# Side-chain replacements in a nanobody against AP-4-A phosphorylase

The target was AP-4-A phosphorylase from an unclassified Candidatus Cloacimonadota, possibly a single domain of it: MNCPFCQIPEDKIIGENQHFFAIWDIHPISQGHCLIISKRHVEDFFALTPEEASSLHELAQETRELLAAKYQPKGFNLLMNCGASAGQSVFHFHLHIMPSYGGVMSGLKNIGRSLMQKFSGAL

The starting binder was a 115-residue nanobody (VHH): QVQLQESGGGLVQAGGSLRLSCAASGSISSNGRYTWYRQAPGKQREWVATMLRRNRAVYASSVEGRFTLSRDNAKNTVYLQMNSLKPEDTAVYYCNLKQNGDEYWGQGTQVTVSS

The predicted pose of the binder on its target:
Amino acid sequence: MNCPFCQIPEDKIIGENQHFFAIWDIHPISQGHCLIISKRHVEDFFALTPEEASSLHELAQETRELLAAKYQPKGFNLLMNCGASAGQSVFHFHLHIMPSYGGVMSGLKNIGRSLMQKFSGAL
Amino acid sequence: QVQLQESGGGLVQAGGSLRLSCAASGSISSNGRYTWYRQAPGKQREWVATMLRRNRAVYASSVEGRFTLSRDNAKNTVYLQMNSLKPEDTAVYYCNLKQNGDEYWGQGTQVTVSS
């Protein structure tokens, strides 16, 4: 097994449509942190077809609604790392959806530190 | 065109159980997303649980461990099994279906939990 996102345990799937599935991140940086992962093995956002991009947006909206209902966050950060220099360590498309509950300054500091820690260790 | 009909509500003593049904009729999509909401008098509508694919669900913290969603695809019906009921569970329960950009609501079924 070379790609961790090609073999996702079915019990982790919290949403799905034609081209994508959603899971809880196993190392969340905020409560309700999710990943939306492409079913097709492609490296990043720029390898998606227009149909896939539309499907991604649809599942992201459904996932946001679920998170809003369950956790009542005040906002969301969406992140797609494209390329190793941008912090990508798994070269299978995934979109991070990270609910935010604090003020802008504290949320940005926490996200930045957590992302650095999360992605710098994936080597 | 879709219609939703809730049933199974009623009066029950605290600690008791009820099973709600949401029967869907019309042009039902296999990718539809079912959600239960509830509304007590004078309060805002509250999310209760959402049916995920593959017989999985996500629940509000106030009902987790006590309520269970399930579905019968042959009957286009979703069930909410409510156990260990408390007076604060008293509300009108509504079934919601979202599919293909459209949203549908049932008329609601009353659940009353007496102490």

Everything said here about structures and binding comes from computed predictions, with nothing measured. Residues are numbered sequentially along each chain, without an antibody numbering scheme.

The site on the target had an acidic stretch, running from helical Glu10 and Asp11 into a strand bearing Ile14 and Glu16. Alongside it lay a helix presenting Glu62, Glu65, Leu66, Ala69 and Lys70. The nanobody's CDR2 spanned both parts, with Arg53, Arg54 and Arg56 facing the acidic stretch and Thr50, Leu52 and Val58 resting on Ile14 and the helix. Its CDR1, CDR3 and framework added further contacts with that helix.

## R56L/K98R

The R56L/K98R candidate was predicted to diminish binding relative to the starting design. In CDR2, Arg56 had hydrogen-bonded to the target backbone at Glu10, Asp11 and Ile13, while Lys98 in CDR3 had formed a salt bridge with the target's Glu65.

The variant could not be placed reliably on the target, so its new contacts were unknown. A leucine side chain cannot donate hydrogen bonds, whereas arginine at 98 keeps the positive charge. That made R56L the more obvious suspect, although the pairing left the cause open.

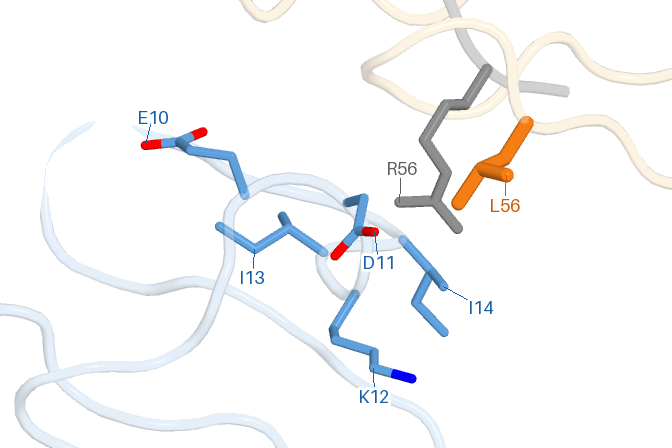
R56L near target Glu10, Asp11 and Ile13, with the old side chain in gray, the new one in orange and target residues in blue. Each close-up shows one of several predicted models, with close polar atoms joined by dashes; the text counts only contacts that most of the models share.

## R54K

With R54K, the modelled interaction got weaker. The binder's Arg54 had lain against the target's Glu10 and formed salt bridges with both Glu10 and Glu16. No dependable binding geometry emerged for the lysine version. Lysine carries the same charge on a more compact group than arginine's broad guanidinium, so it may have been less able to serve both glutamates in this starting arrangement.

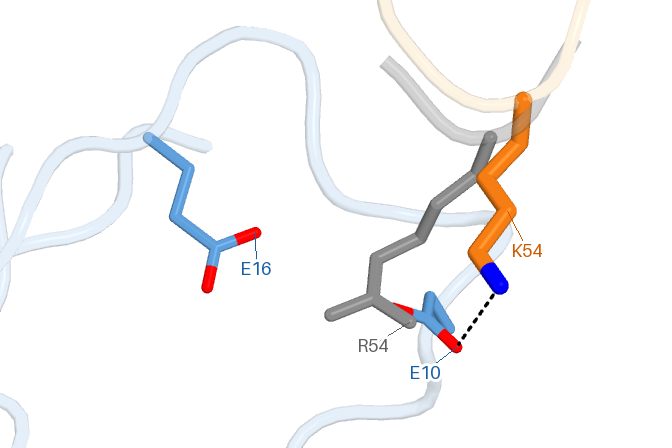
R54K beside the target's Glu10 and Glu16.

## V58A

V58A was computed to be unfavorable. Val58 in CDR2 had rested against Leu66 and Lys70 on the target helix, a good setting for a nonpolar residue because lysine has a hydrocarbon stem beneath its charged tip. The alanine variant's position on the target was uncertain, but a lone methyl group probably covered too little of this surface.

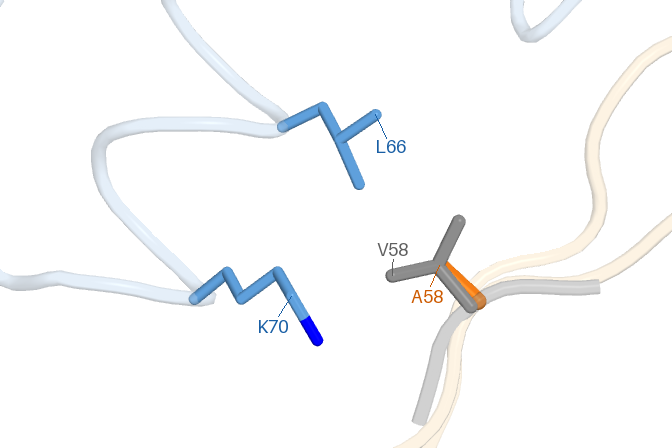
V58A with target residues Leu66 and Lys70.

## R53Y

The R53Y replacement was predicted to diminish binding. The binder's Arg53 had leaned on the target's Glu16 and hydrogen-bonded to its backbone. Tyrosine left the complex without a trustworthy arrangement. One possible reason was that a rigid, bulky ring could not position its polar group against the target backbone as a more adaptable side chain could.

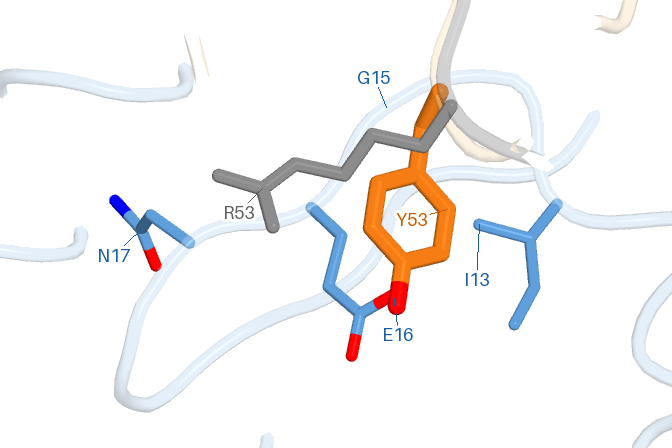
R53Y near the target's Ile13, Gly15, Glu16 and Asn17.

## R33S/L52V

Combining R33S and L52V made the modelled interaction weaker. Arg33 in CDR1 had reached the backbone of the target's Glu62, and Leu52 in CDR2 had made nonpolar contact with the target's Ile14. Both replacements shortened a contacting side chain, and the prediction did not settle on a convincing complex. Lost reach at either position could have been responsible.

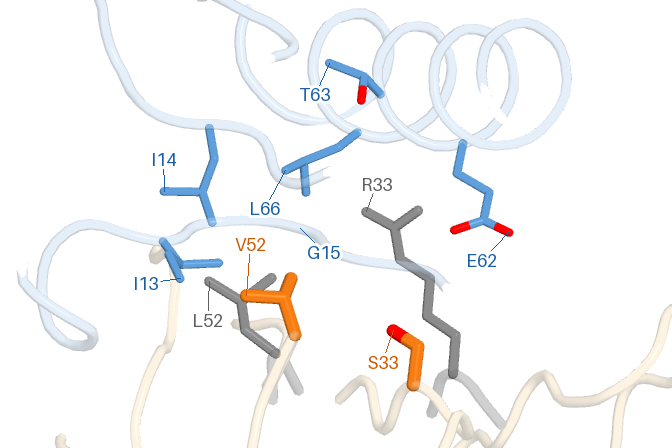
R33S and L52V with target residues including Ile14, Glu62 and Leu66.

## R53N/E103R

R53N/E103R left predicted binding essentially unchanged. The binder's Asn53 kept the hydrogen bond to the backbone of the target's Glu16, though without arginine's packing. In CDR3, Glu103 had made no consistent target contact, while Arg103 formed a salt bridge with the target's Glu65. Elsewhere, the binder's Arg56 lost its bond to the Glu10 backbone.

These gains and losses may have cancelled out. The candidate was not carried forward, and the starting sequence remained the best design so far.

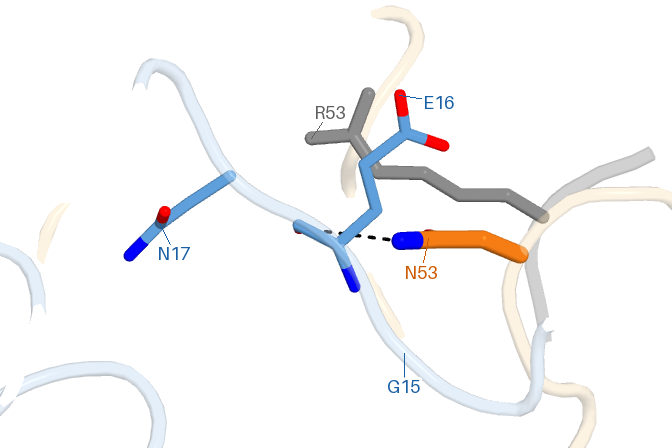
R53N beside target Gly15, Glu16 and Asn17.

## N31Y/D102V

The N31Y/D102V candidate was predicted to boost binding and became the best design so far. Asn31 in CDR1 had not engaged the target steadily. Tyr31 lay across the target's Glu16, Asn17 and Gln18 and hydrogen-bonded to its Lys39. Tyrosine suits such a polar surface because it combines a broad ring for packing with a hydroxyl for hydrogen bonding. Position 102 in CDR3 had no lasting target contact as either aspartate or valine.

Other binder residues adjusted. Arg33 gained a bond to the target's Ile14 backbone, Arg53 took over the Glu16 salt bridge from Arg54, and Arg56 let go of the Glu10 backbone. The new contacts pointed toward Tyr31, but a contribution from D102V could not be excluded. Both replacements were kept.

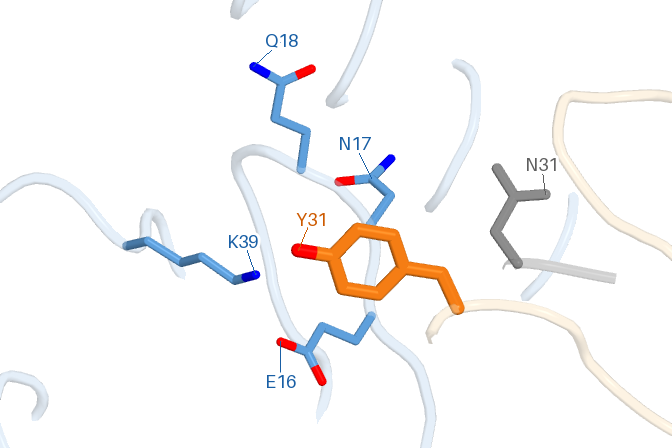
N31Y with the target's Glu16, Asn17, Gln18 and Lys39.

## Y31F/R33G

Against this new reference, Y31F/R33G was computed to be strongly unfavorable. Phenylalanine removed the hydroxyl with which the binder's Tyr31 had bonded to target Lys39. Glycine removed the whole side chain of Arg33, which had bonded to the target backbone at Ile14 and Glu62, and probably loosened CDR1 too. No credible bound arrangement resulted, and the cost of losing the hydroxyl could not be separated from that of losing the arginine.

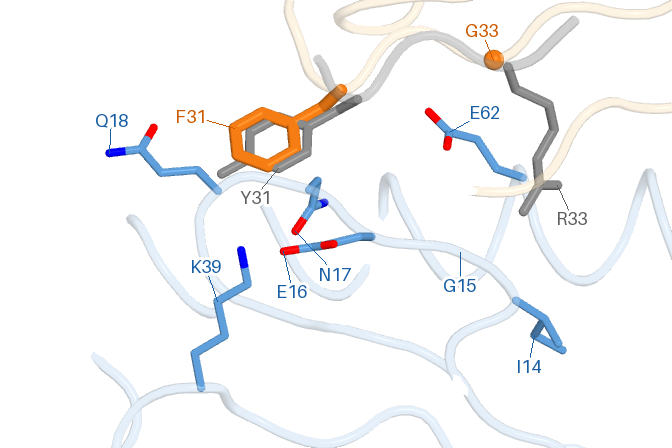
Y31F and R33G near target residues including Ile14, Glu16, Lys39 and Glu62.

## Y31I

The modelled interaction got much weaker with Y31I alone. The binder's Ile31 still touched the target's Glu16 and Asn17, but the packing on Gln18 and the hydrogen bond to Lys39 were gone. This single replacement showed that tyrosine mattered to the prediction. Hydrophobic bulk was evidently insufficient, suggesting that the ring's reach, its hydroxyl or both were needed.

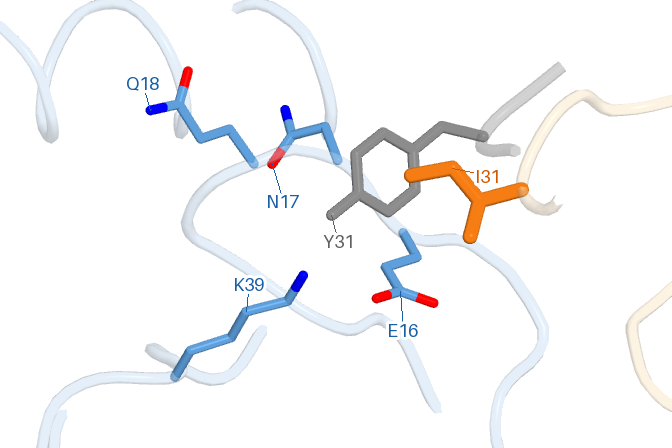
Y31I against target Glu16, Asn17, Gln18 and Lys39.

## Y31N/R56V

Y31N/R56V was predicted to diminish binding sharply. It restored the original asparagine in place of the ring that had covered the target's Glu16 to Gln18. It also put valine where the binder's Arg56 had packed on target Asp11 and bonded to the backbone of Asp11 and Ile13. The variant had no well-defined placement, plausibly because it gave up anchoring contacts in both CDR1 and CDR2.

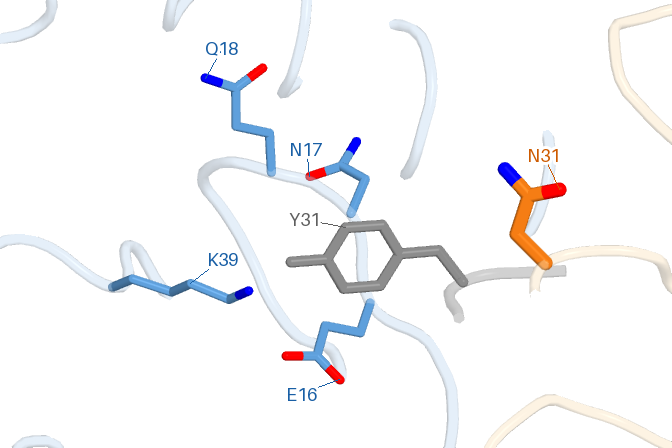
Y31N near the target's Glu16, Asn17, Gln18 and Lys39.

## Y31N/T50S

The Y31N/T50S pair was computed to be highly unfavorable. Besides removing the binder's Tyr31, it took a methyl group from Thr50, which had been in contact with the target's Leu66. The resulting complex was too uncertain to assign contacts. Losing the tyrosine might have explained much of the decline, so this candidate said little about serine itself.

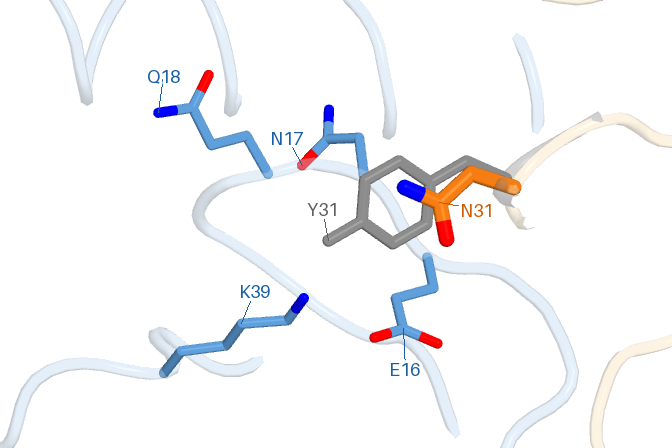
Y31N, with the variant overlaid on the earlier design's pose, beside target Glu16, Asn17, Gln18 and Lys39.

## T50L

T50L made the modelled interaction far weaker. Leucine might seem a natural partner for the target's Leu66, where the binder's Thr50 had rested, yet the variant found no reliable fit. The larger side chain may have crowded the interface, or threonine's hydroxyl and branching may have helped shape the base of CDR2. The contacts could not distinguish these explanations.

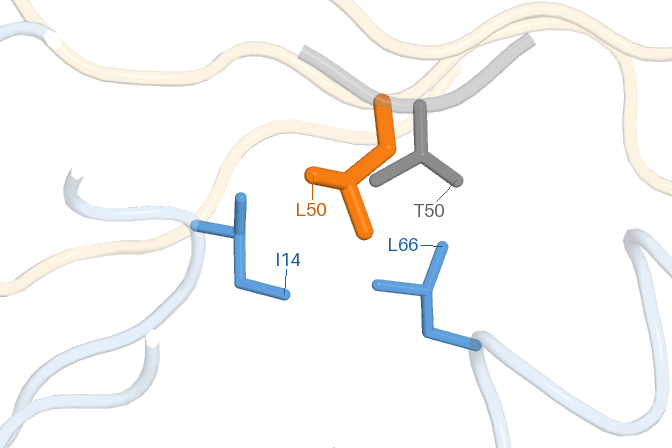
T50L with the target's Ile14 and Leu66.

## R54K/V58I

R54K/V58I was computed to be favorable, and both replacements entered the best design so far. The binder's Lys54 preserved arginine's packing and salt bridge with target Glu10. Ile58 kept valine's contacts with target Leu66 and Lys70 and extended to Trp24, consistent with its extra carbon filling available nonpolar space.

R54K alone had been unfavorable earlier, when Arg54 also paired with Glu16. By now the position served only Glu10, a job that lysine could plausibly handle. Whether lysine helped or was merely tolerated beside Ile58 remained unresolved.

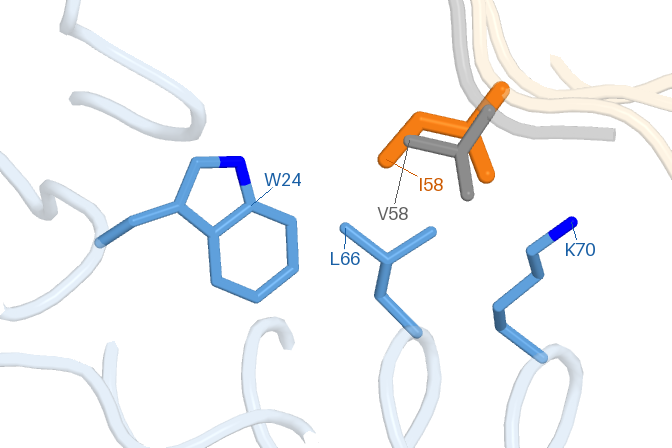
V58I beside target Trp24, Leu66 and Lys70.

## I58W/K98R

The I58W/K98R candidate was predicted to diminish binding. The binder's Trp58 retained isoleucine's contacts with target Trp24, Leu66 and Lys70 and added Leu67 and Tyr71. Arg98 kept lysine's packing on target Glu62 and its salt bridge with Glu65, while adding a salt bridge with Glu62.

The expanded contacts did not explain the decline. Strain from the large indole was possible, but K98R had also appeared in an earlier unfavorable pair and was never tested alone.

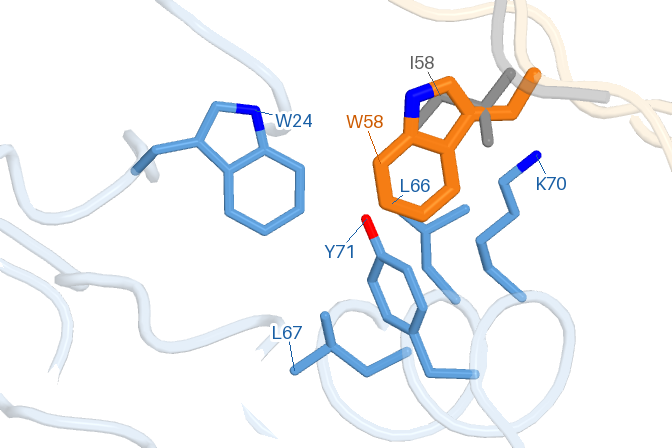
I58W among the target's Trp24, Leu66, Leu67, Lys70 and Tyr71.

## I58D

With I58D, the modelled interaction became substantially weaker, and the binder could not be positioned with any certainty. Ile58 had sat against the target's Trp24, Leu66 and Lys70. Although aspartate could in principle pair with that lysine, the patch was largely nonpolar, and burying a carboxylate there probably cost more than any charge attraction returned.

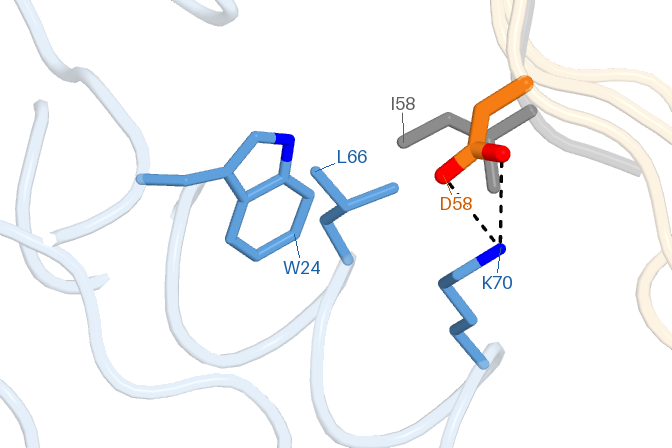
I58D with target Trp24, Leu66 and Lys70.

## R53N

On its own, R53N was predicted to boost binding and was kept. By this stage the binder's Arg53 had been packing against target Glu10, Ile13 and Glu16, with salt bridges to both glutamates. Asn53 instead nestled against Asp11 and hydrogen-bonded to the backbone of Asp11 and Ile13.

Nearby, the binder's Arg56 gained a salt bridge with target Asp11 while releasing the Ile13 backbone. Leu52 picked up contact with target Leu66 as Ile58 lost it, and Lys54 stopped packing on Glu10. A compact amide may have let CDR2 settle more comfortably. The same replacement had bonded to Glu16 in the earlier, neutral pairing with E103R, so its effect probably depended on the surrounding sequence.

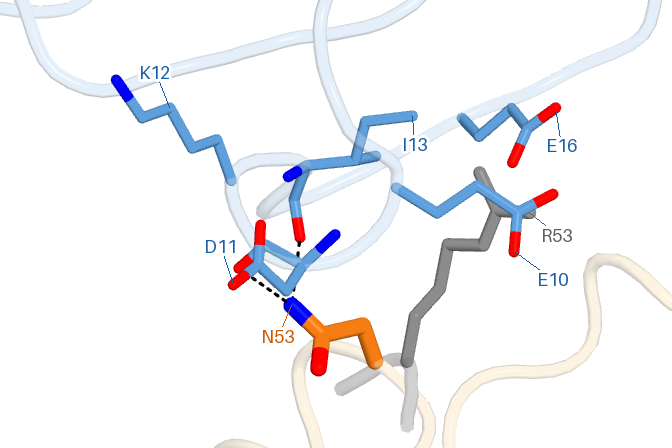
R53N near the target's Glu10, Asp11, Ile13 and Glu16.

## The resulting design and the target's preferences

The best design overall carried N31Y/R53N/R54K/V58I/D102V. It had a confidently modelled interface and was predicted to bind far more strongly than the start.

Its sequence was: QVQLQESGGGLVQAGGSLRLSCAASGSISSYGRYTWYRQAPGKQREWVATMLNKNRAIYASSVEGRFTLSRDNAKNTVYLQMNSLKPEDTAVYYCNLKQNGVEYWGQGTQVTVSS

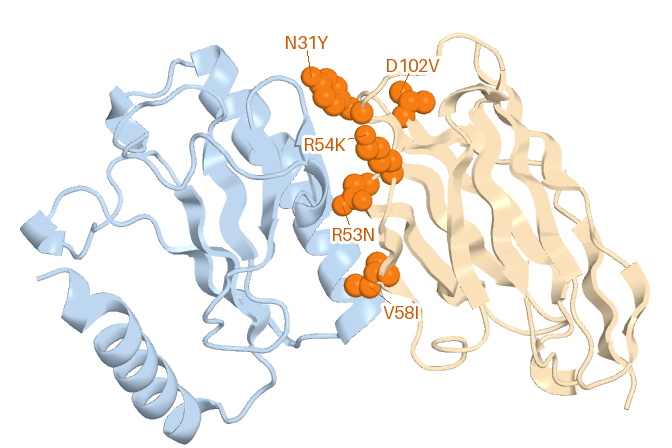
The whole final complex, with the target in pale blue, the binder in pale orange and side chains that differ from the start as orange spheres.

Along the target's polar stretch, the predictions favored tyrosine at binder position 31, covering Glu16 to Gln18 and bonding to Lys39. They also favored a small amide at 53 for the Asp11 and Ile13 backbone, flanked by positive charges: Lys54 for Glu10 and Arg56 for Asp11. The binder's Arg33 held the Ile14 backbone, although its contribution was never isolated.

On the nonpolar surface, the predictions favored moderate size, with binder Thr50 on Leu66, Leu52 on Ile14 and Leu66, and Ile58 on Trp24 and Lys70. The binder's Trp47 covered Ala69 and Lys70, its Tyr59 backbone and Glu64 also engaged Lys70, and its Lys98 paired with Glu65.

The clearest things to avoid were isoleucine at binder position 31, leucine at 50, tyrosine at 53, and alanine or aspartate at 58. Nonpolar replacements at 56, shorter residues at 33 and 52, and tryptophan at 58 with arginine at 98 were also disfavored, though only in combinations. Overall, the predictions favored polar groups that reached the target backbone and side chains sized to their patch, while extra bulk or charge gave no dependable gain.